# Interface variants of an antibody Fv

The target is a putative phosphoribosylformimino-5-aminoimidazole carboxamide ribotide isomerase from Pseudomonadota.

Target sequence: MPIPSAIKLHKASKTLELRYGEQSYQLSAEFLRVHSPSAEVQGHGKPILQTGKLNVGLERIEPAGNYALKLCFDDGHDSGLYTWEYLYELATRQDQLWAEYLTQLSAAGQSRDPNESVVRLIL

Starting Fv, numbered sequentially along each chain: VH: EVQLVESGAEVKKPGSSVKVSCKASGYIFRLNAYHWVRQAPGQGLEWMGGIYPLIDQTYYAQKFQGRVTITADESTSTAYMELSSLRSEDTAVYYCARSDGDKPHVLDVWGQGTTVTVSS VL: QSALTQPASVSGSLGQSVTISCTGTSSDIIGKNPVSWYQQHPGKAPNLMIYETNRASGVSNRFSGSKSGNTASLTISGLQAEDEADYYCSSYIRSNVFVFGGGTKLTVL

Modelled complex:
């Protein structure tokens, strides 16, 4: 189970940088937010589609034991603990997971934009 | 077992800087936070600041903001504290101490202390 | 001036109990934050004794910590000569930020 060799929070670009030796991955705050491992998002085994998170950023990151990172988002969501294993999964599979997320949004007639009209999404 | 070993005593002139090292062993360096606490002769403990190397974040007590720089070097498992513009009031023992992610609120391992004397 | 106030000294006789207080200048400093206690013998580095209500590894059960409102307390029962030392409280006021009390010299009579 890989543990990051360094983690950098880039507030201006709203990204979390994970380094694993010479490999580096950049994960957007939105991507992390919509894949939060919290019970609220994971729905006790049936994940709840997260919408309207386009502008979410990361406010701070904190250790959670020796096994995870707590991500504190600027929308107040701070209940997800991202294990080293889960962070690695997110980092290495982010293109696939993001494409799946966009497909789910489209199928549900929902949007990343918190201000988008619902009427146009019901077709 | 975690151990913290600090650099040797220093005698400094007013206006100069001092850089104290704290070499850690016995655990993964980047998963601990490392803090600096000083104690002037006959006085109490005073937290100066700390660093969490994994996330490259530093923290400073307001009193020392602008004069203290805390850094870490993963390759040597060593934390550093540099205090600039020294004056006689900075004469103290400088301790490093660590916390881990399980008990971040706890300084459970301490270095032996580094005496810094500031005199003309 | 520390944000945590401790008495400058306390004393007790061998075998008695003593309590050292640590009071915050505001309710958030102690009441909402974890408090720890450190013992320091002359010429030595501080040693962790108590964190919240837990004893550090190897610490005698004669030592206990408690907190009520904005005051934390360290109680030492069955005082022994070796307990004569300086004692410091600390508060963890946010991620990786600490404050220490001014310290209390315990004299064992």

All structures and binding outcomes here are computational estimates, and none has been measured.

## Heavy CDR2 and light CDR3

The first step combines heavy Q57R with light S95K. Heavy Q57 has no persistent target contact, while light S95 rests against target E62. Set against the starting design, the variant's predicted binding is far inferior. No reliable complex emerges to show which replacement is responsible.

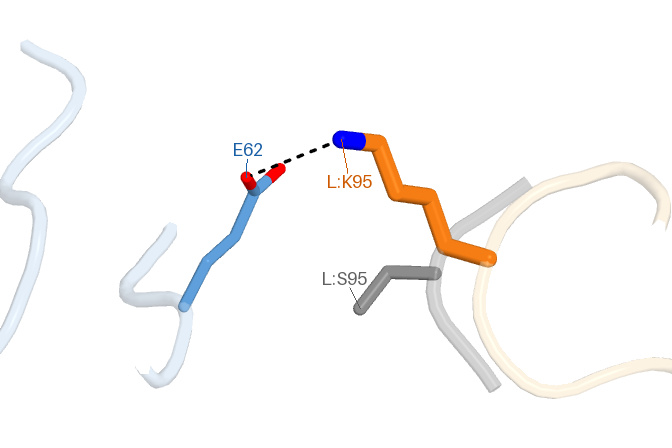
Light S95K beside target E62, with the old side chain in gray, the new one in orange and the target in blue. In every panel, a dashed line is a polar contact in that particular model; the text goes by what most predictions agree on, which may be fewer bonds.

Light S95R changes only the serine beside target E62. Should it be made, recognition of the target is expected to continue essentially unaltered, so the starting design remains the current lead. The arginine lies near target R60, whose like charge may offset any attraction to nearby acidic residues.

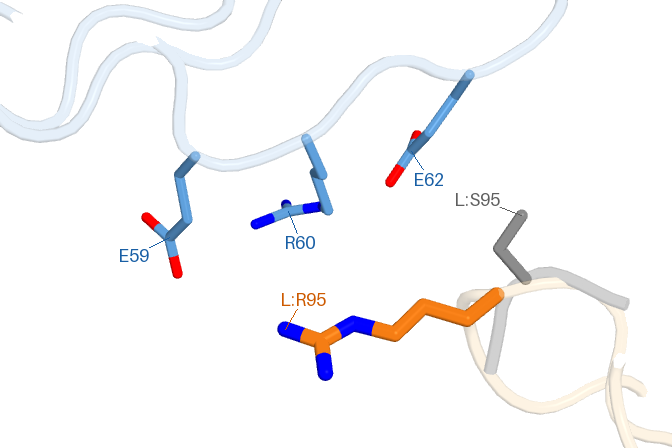
Light S95R with target E59, R60 and E62.

Heavy Y52E replaces an aromatic ring lying against target P63. This variant is a stronger predicted binder and becomes the current lead. The glutamate still meets P63, which heavy I55 now reaches as well. Removing the ring may let the loop settle more closely around the proline.

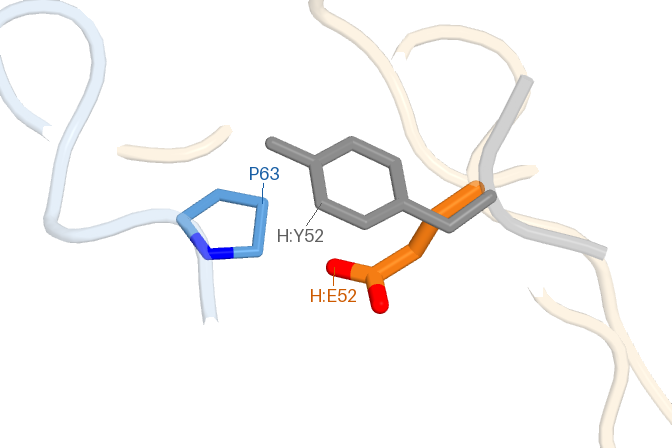
Heavy Y52E with target P63.

## The heavy loops around target I3 to S5 and P63 to N66

The next step pairs heavy E52I, at the contact with target P63, with heavy G101H. The glycine's backbone forms hydrogen bonds with target N66 and the backbone of G65. With both replacements in place, the Fv is predicted to bind far more loosely, and no dependable pose is found. Histidine may crowd the close backbone approach, although its effect is not isolated.

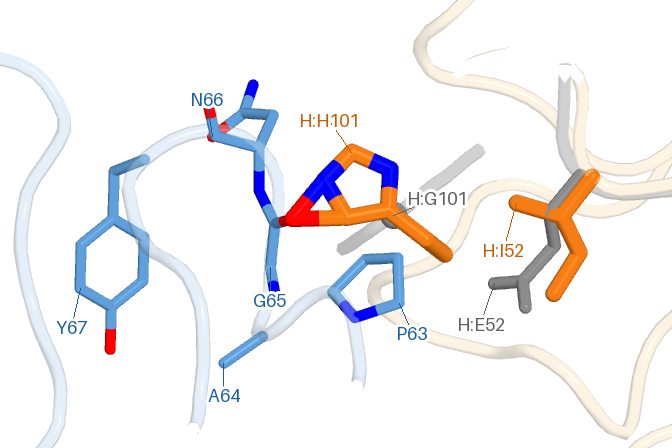
Heavy G101H and E52I with target P63 through Y67.

Heavy R30Y and D102Q alter separate polar contacts. Heavy R30 hydrogen-bonds to the backbone of target I3 and P4 and leans on S5, while heavy D102 hydrogen-bonds to target N66. Put simply, the pair makes the modelled Fv stick far less tightly. Disrupted bonding at either site is plausible, but the pose is too uncertain to tell.

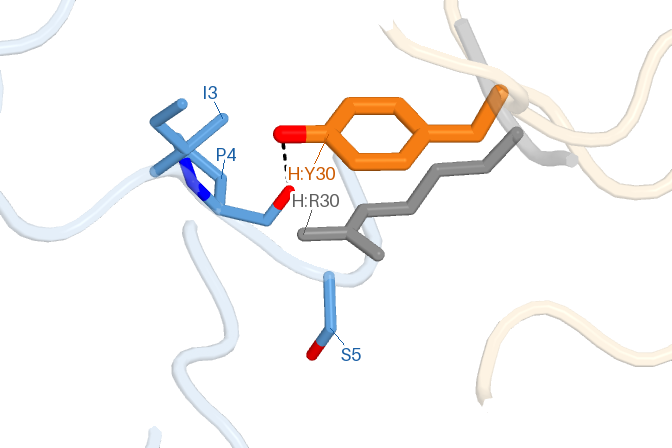
Heavy R30Y with target I3, P4 and S5.

Heavy Y27T shortens a residue that only grazes target N66 in the current lead. When the two designs are compared, their computed binding is practically indistinguishable, and tyrosine is retained. Threonine makes no lasting contact, which suggests that the ring contributes little in this background.

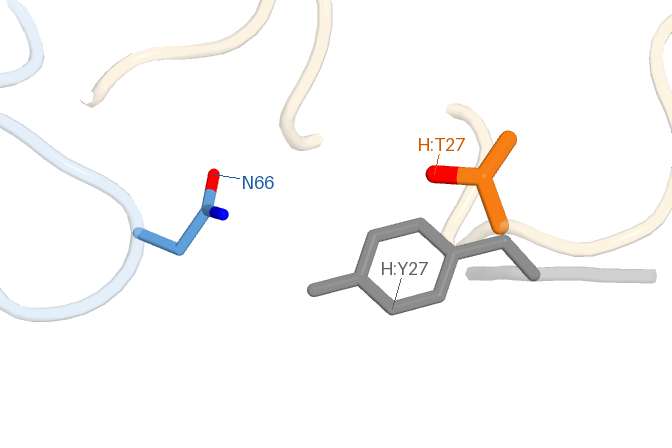
Heavy Y27T with target N66.

Heavy R30M and D100Y replace the arginine bonded to target I3 and P4 and an aspartate that brushes target N66. Should both be made, recognition is predicted to deteriorate sharply. The variant cannot be placed reliably. Methionine lacks arginine's hydrogen-bond donors, but the bulky tyrosine could also be responsible.

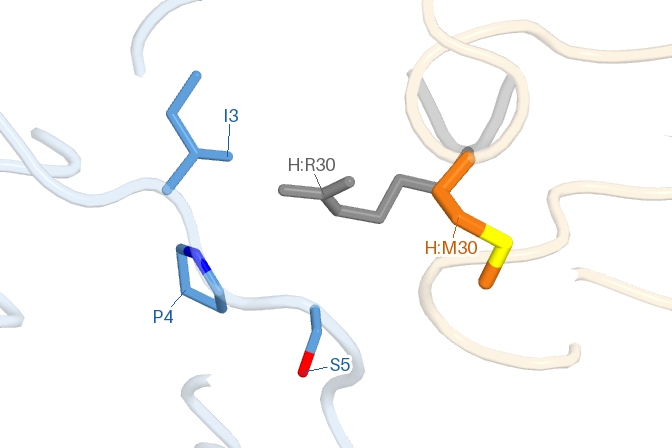
Heavy R30M, overlaid on the earlier design's pose, with target I3, P4 and S5.

Heavy R30P replaces the same arginine, this time alongside heavy H105D, at a position without regular target contact. The variant is predicted to be about as effective a binder as the current lead and is not carried forward. Proline only skims target S5, and heavy D105 finds no steady partner. Heavy E52 leaves target P63 and heavy G101 loses its bond to target G65, but heavy L31 gains packing against target W84, which may compensate.

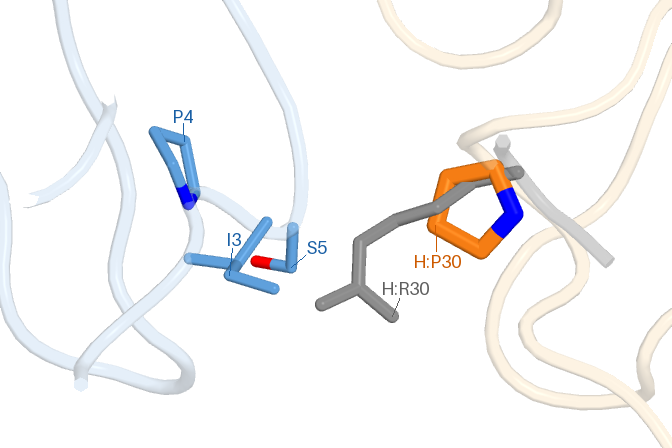
Heavy R30P with target I3, P4 and S5.

Heavy G101S and D102N change the neighbouring residues that together hold target G65 and N66. Once they are introduced, the Fv is expected to bind more loosely. Its contacts cannot be assigned with confidence. Both changes are chemically modest, so this loop may be sensitive to added bulk, lost charge or both.

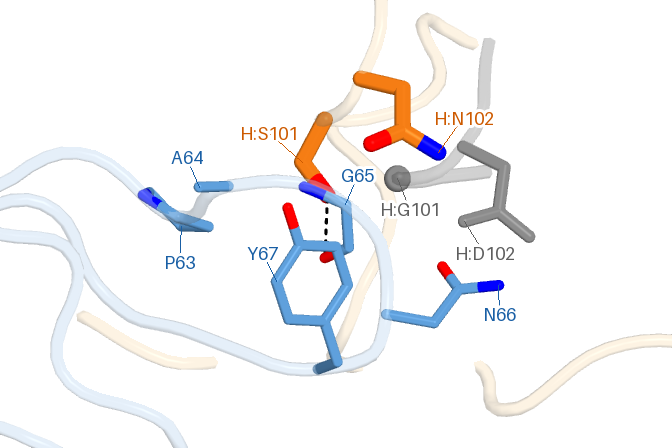
Heavy G101S and D102N with target P63 through Y67.

Heavy R30I is next combined with heavy I55V. The arginine engages target I3 to S5, and the original isoleucine sits against target I7, I61 and P63. In short, the pair is predicted to make the Fv hold the target much less tightly, and it yields no trustworthy pose. Valine may underfill the hydrophobic patch, but this step cannot separate that from the loss of arginine.

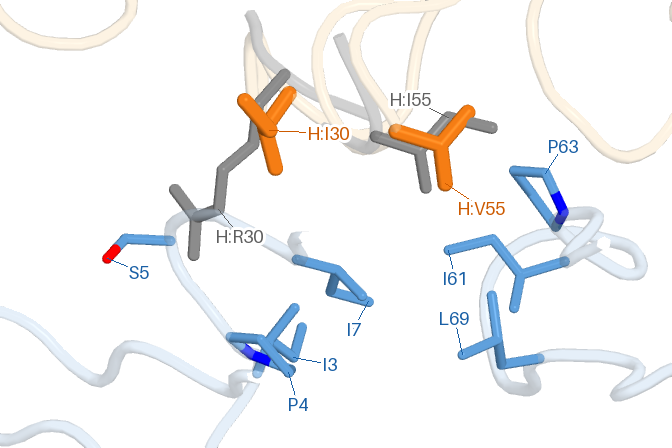
Heavy R30I and I55V with target I3, P4, S5, I7, I61, P63 and L69.

Heavy R30I alone isolates the change at target I3 to S5. Against the current lead, its computed binding is far inferior, again without a settled pose. This replacement therefore suffices for a large loss, and the cost of I55V remains unknown. Isoleucine presumably forfeits the side-chain hydrogen bonds without the compensating adjustment that proline allows.

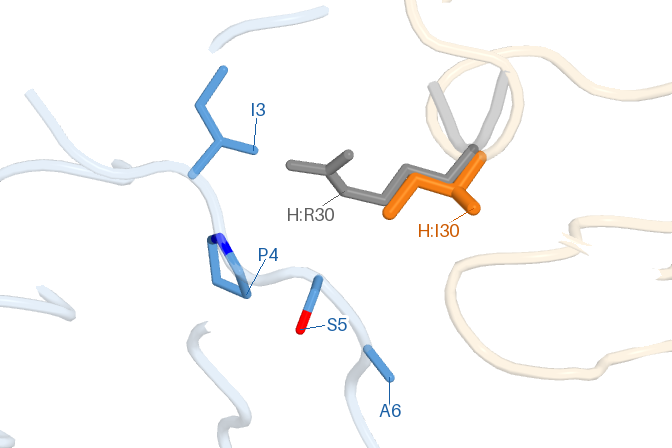
Heavy R30I, overlaid on the earlier design's pose, with target I3 through A6.

Heavy L54T is paired with heavy D102L. The leucine nestles among target P4, A6, I7 and W84 and bonds to I7 backbone to backbone, while the aspartate bonds to target N66. If both are replaced, recognition is expected to deteriorate greatly. No convincing complex is obtained. Reduced hydrophobic packing and loss of a polar partner are both plausible causes.

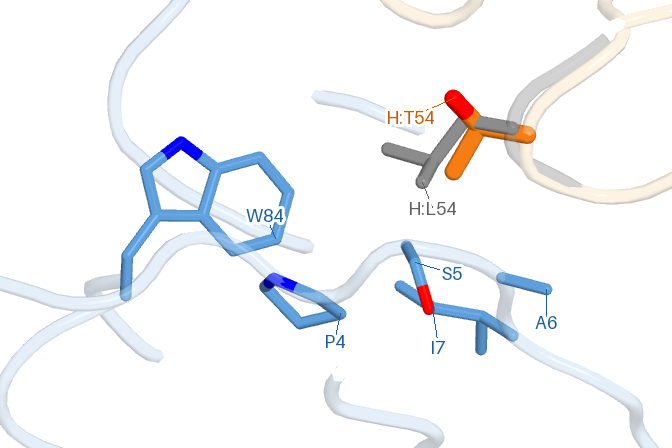
Heavy L54T, overlaid on the earlier design's pose, with target P4 through I7 and W84.

Heavy R30P, now alone, removes the arginine that bonds to target I3 and P4. It is an about equally effective binder in the predictions, and the current lead keeps its arginine. Proline lies against target S5. As before, heavy L31 gains target W84, while heavy E52 loses target P63 and heavy G101 its bond to target G65. The rearrangement thus follows the proline, perhaps because its ring constrains the loop.

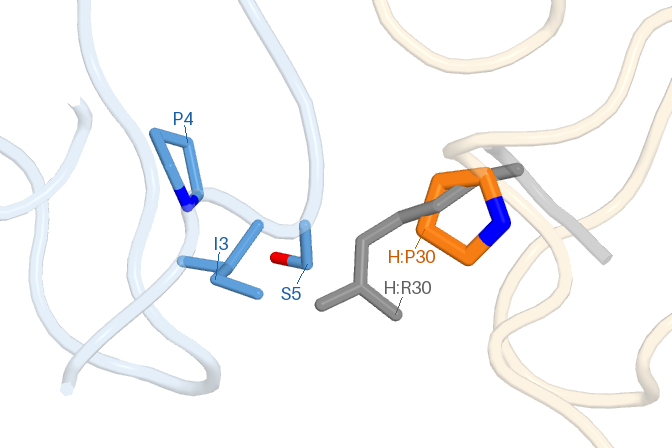
Heavy R30P beside target I3, P4 and S5.

Heavy G101L adds a side chain where the backbone bonds to target G65 and N66. With leucine installed, the Fv is predicted to bind far more loosely and has no well-defined pose. As the histidine and serine variants also suggest, this position may need the small size or backbone flexibility of glycine.

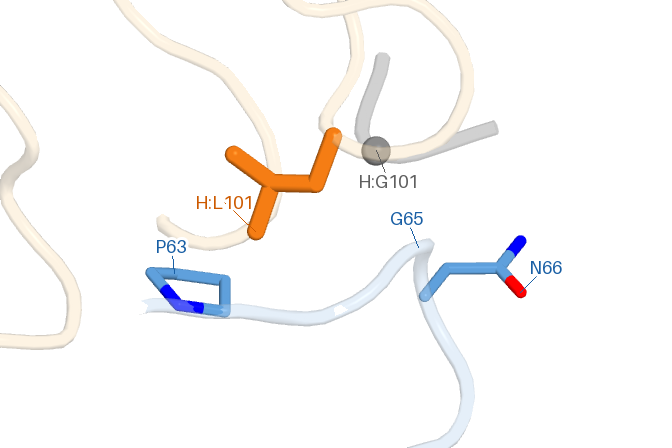
Heavy G101L with target P63, G65 and N66.

## The surface around target I7 and I61 and its margins

Heavy I55F is introduced with light R94Q. The isoleucine touches target I7, I61 and P63, whereas light R94 has no sustained contact. Put simply, the pair makes the modelled Fv stick more tightly, and both replacements join heavy Y52E in the current lead. Phenylalanine keeps the isoleucine's partners and extends to target L69, although heavy E52 loses target P63. Light Q94 makes no stable contact. Fuller hydrophobic packing is a likely explanation, but a contribution from the light chain cannot be excluded.

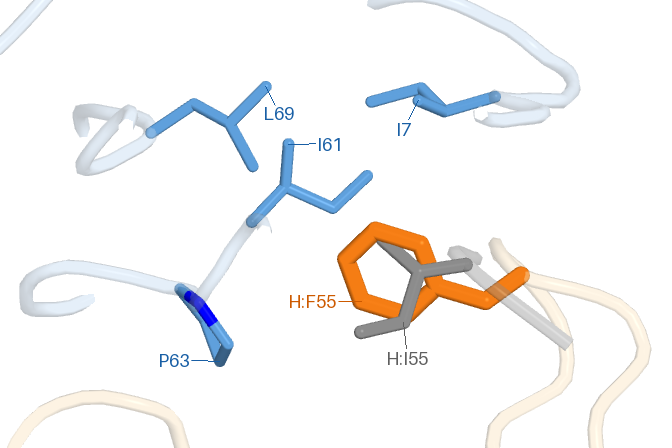
Heavy I55F with target I7, I61, P63 and L69.

Heavy R30P is then applied to this lead, where the arginine still engages target I3 to S5. Set against it, the variant's predicted binding is far inferior. Proline and heavy E74 both meet target S5, but heavy Y27 loses the hydrogen bond and packing it makes with target N66 in this lead, and heavy G101 loses its bond to target G65. Heavy L31 gains nothing this time, so tolerance of proline appears to depend on the surrounding residues.

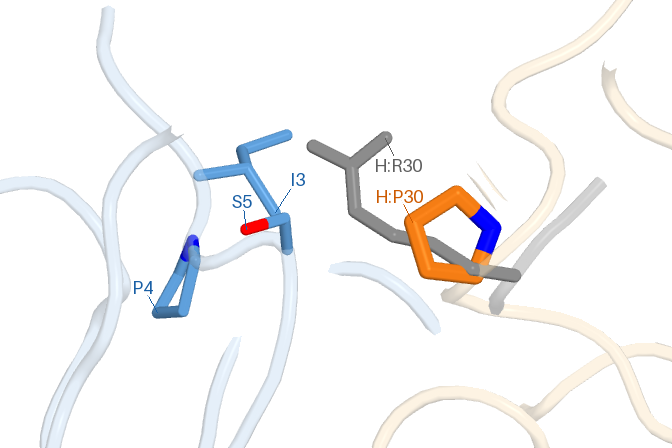
Heavy R30P near target I3, P4 and S5.

Light S95R replaces a serine that has no consistent target contact in the current lead. Should it be made, recognition is predicted to improve, and the replacement is kept. The arginine now hydrogen-bonds to the backbone of target I61, whereas in the starting background it lies near the like-charged target R60. The intervening replacements may position its long side chain more favorably.

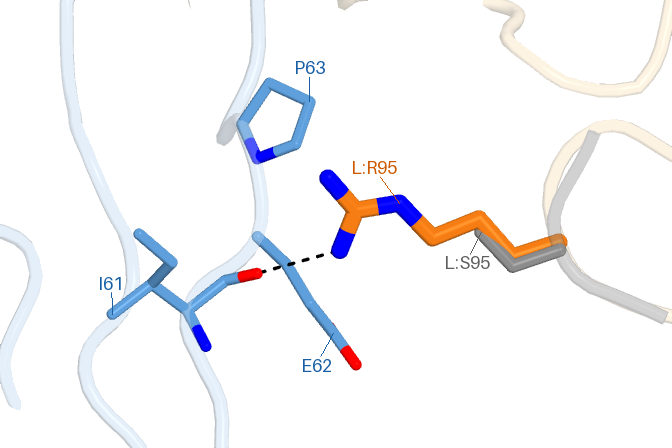
Light S95R with target I61, E62 and P63.

## The interface as a whole

The highest-ranked design carries heavy Y52E and I55F with light R94Q and S95R. Its predicted binding is far better than that of the start, and its interface is modelled with moderate confidence.

Final sequence: VH: EVQLVESGAEVKKPGSSVKVSCKASGYIFRLNAYHWVRQAPGQGLEWMGGIEPLFDQTYYAQKFQGRVTITADESTSTAYMELSSLRSEDTAVYYCARSDGDKPHVLDVWGQGTTVTVSS VL: QSALTQPASVSGSLGQSVTISCTGTSSDIIGKNPVSWYQQHPGKAPNLMIYETNRASGVSNRFSGSKSGNTASLTISGLQAEDEADYYCSSYIQRNVFVFGGGTKLTVL

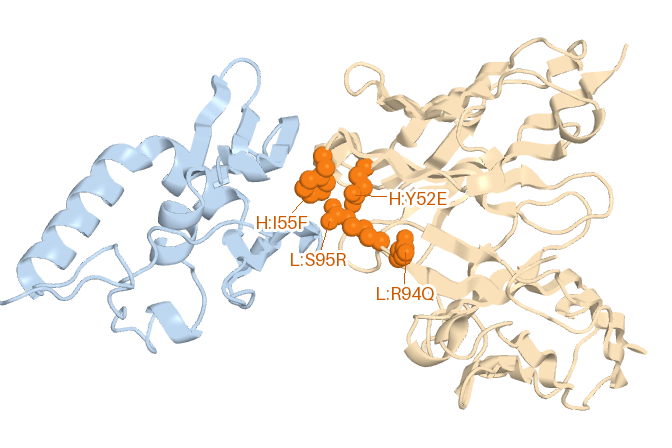
The whole final complex, with the target in pale blue, the Fv in pale orange and the side chains that differ from the start as orange spheres.

The predictions favor a hydrophobic core in heavy CDR2, with leucine at heavy 54 against target P4, A6, I7 and W84, and phenylalanine at heavy 55 against target I7, I61, P63 and L69. The evidence for each comes from paired replacements. At heavy 52, glutamate is preferred to tyrosine, although it has no direct contact in the final complex.

Around this core they favor hydrogen bonds, many to the target's backbone. Arginine at heavy 30 reaches target I3 and P4, beside heavy L31 on target I3 and W84. Arginine at light 95 reaches target I61, with a benefit seen only once the other retained replacements are present. Glycine at heavy 101, flanked by aspartates, meets target G65 and N66.

The predictions argue against adding a side chain at heavy 101 or giving up heavy R30, and, less directly, against replacing heavy L54 or D102. They also caution that a replacement which is neutral in one background can help or harm in another.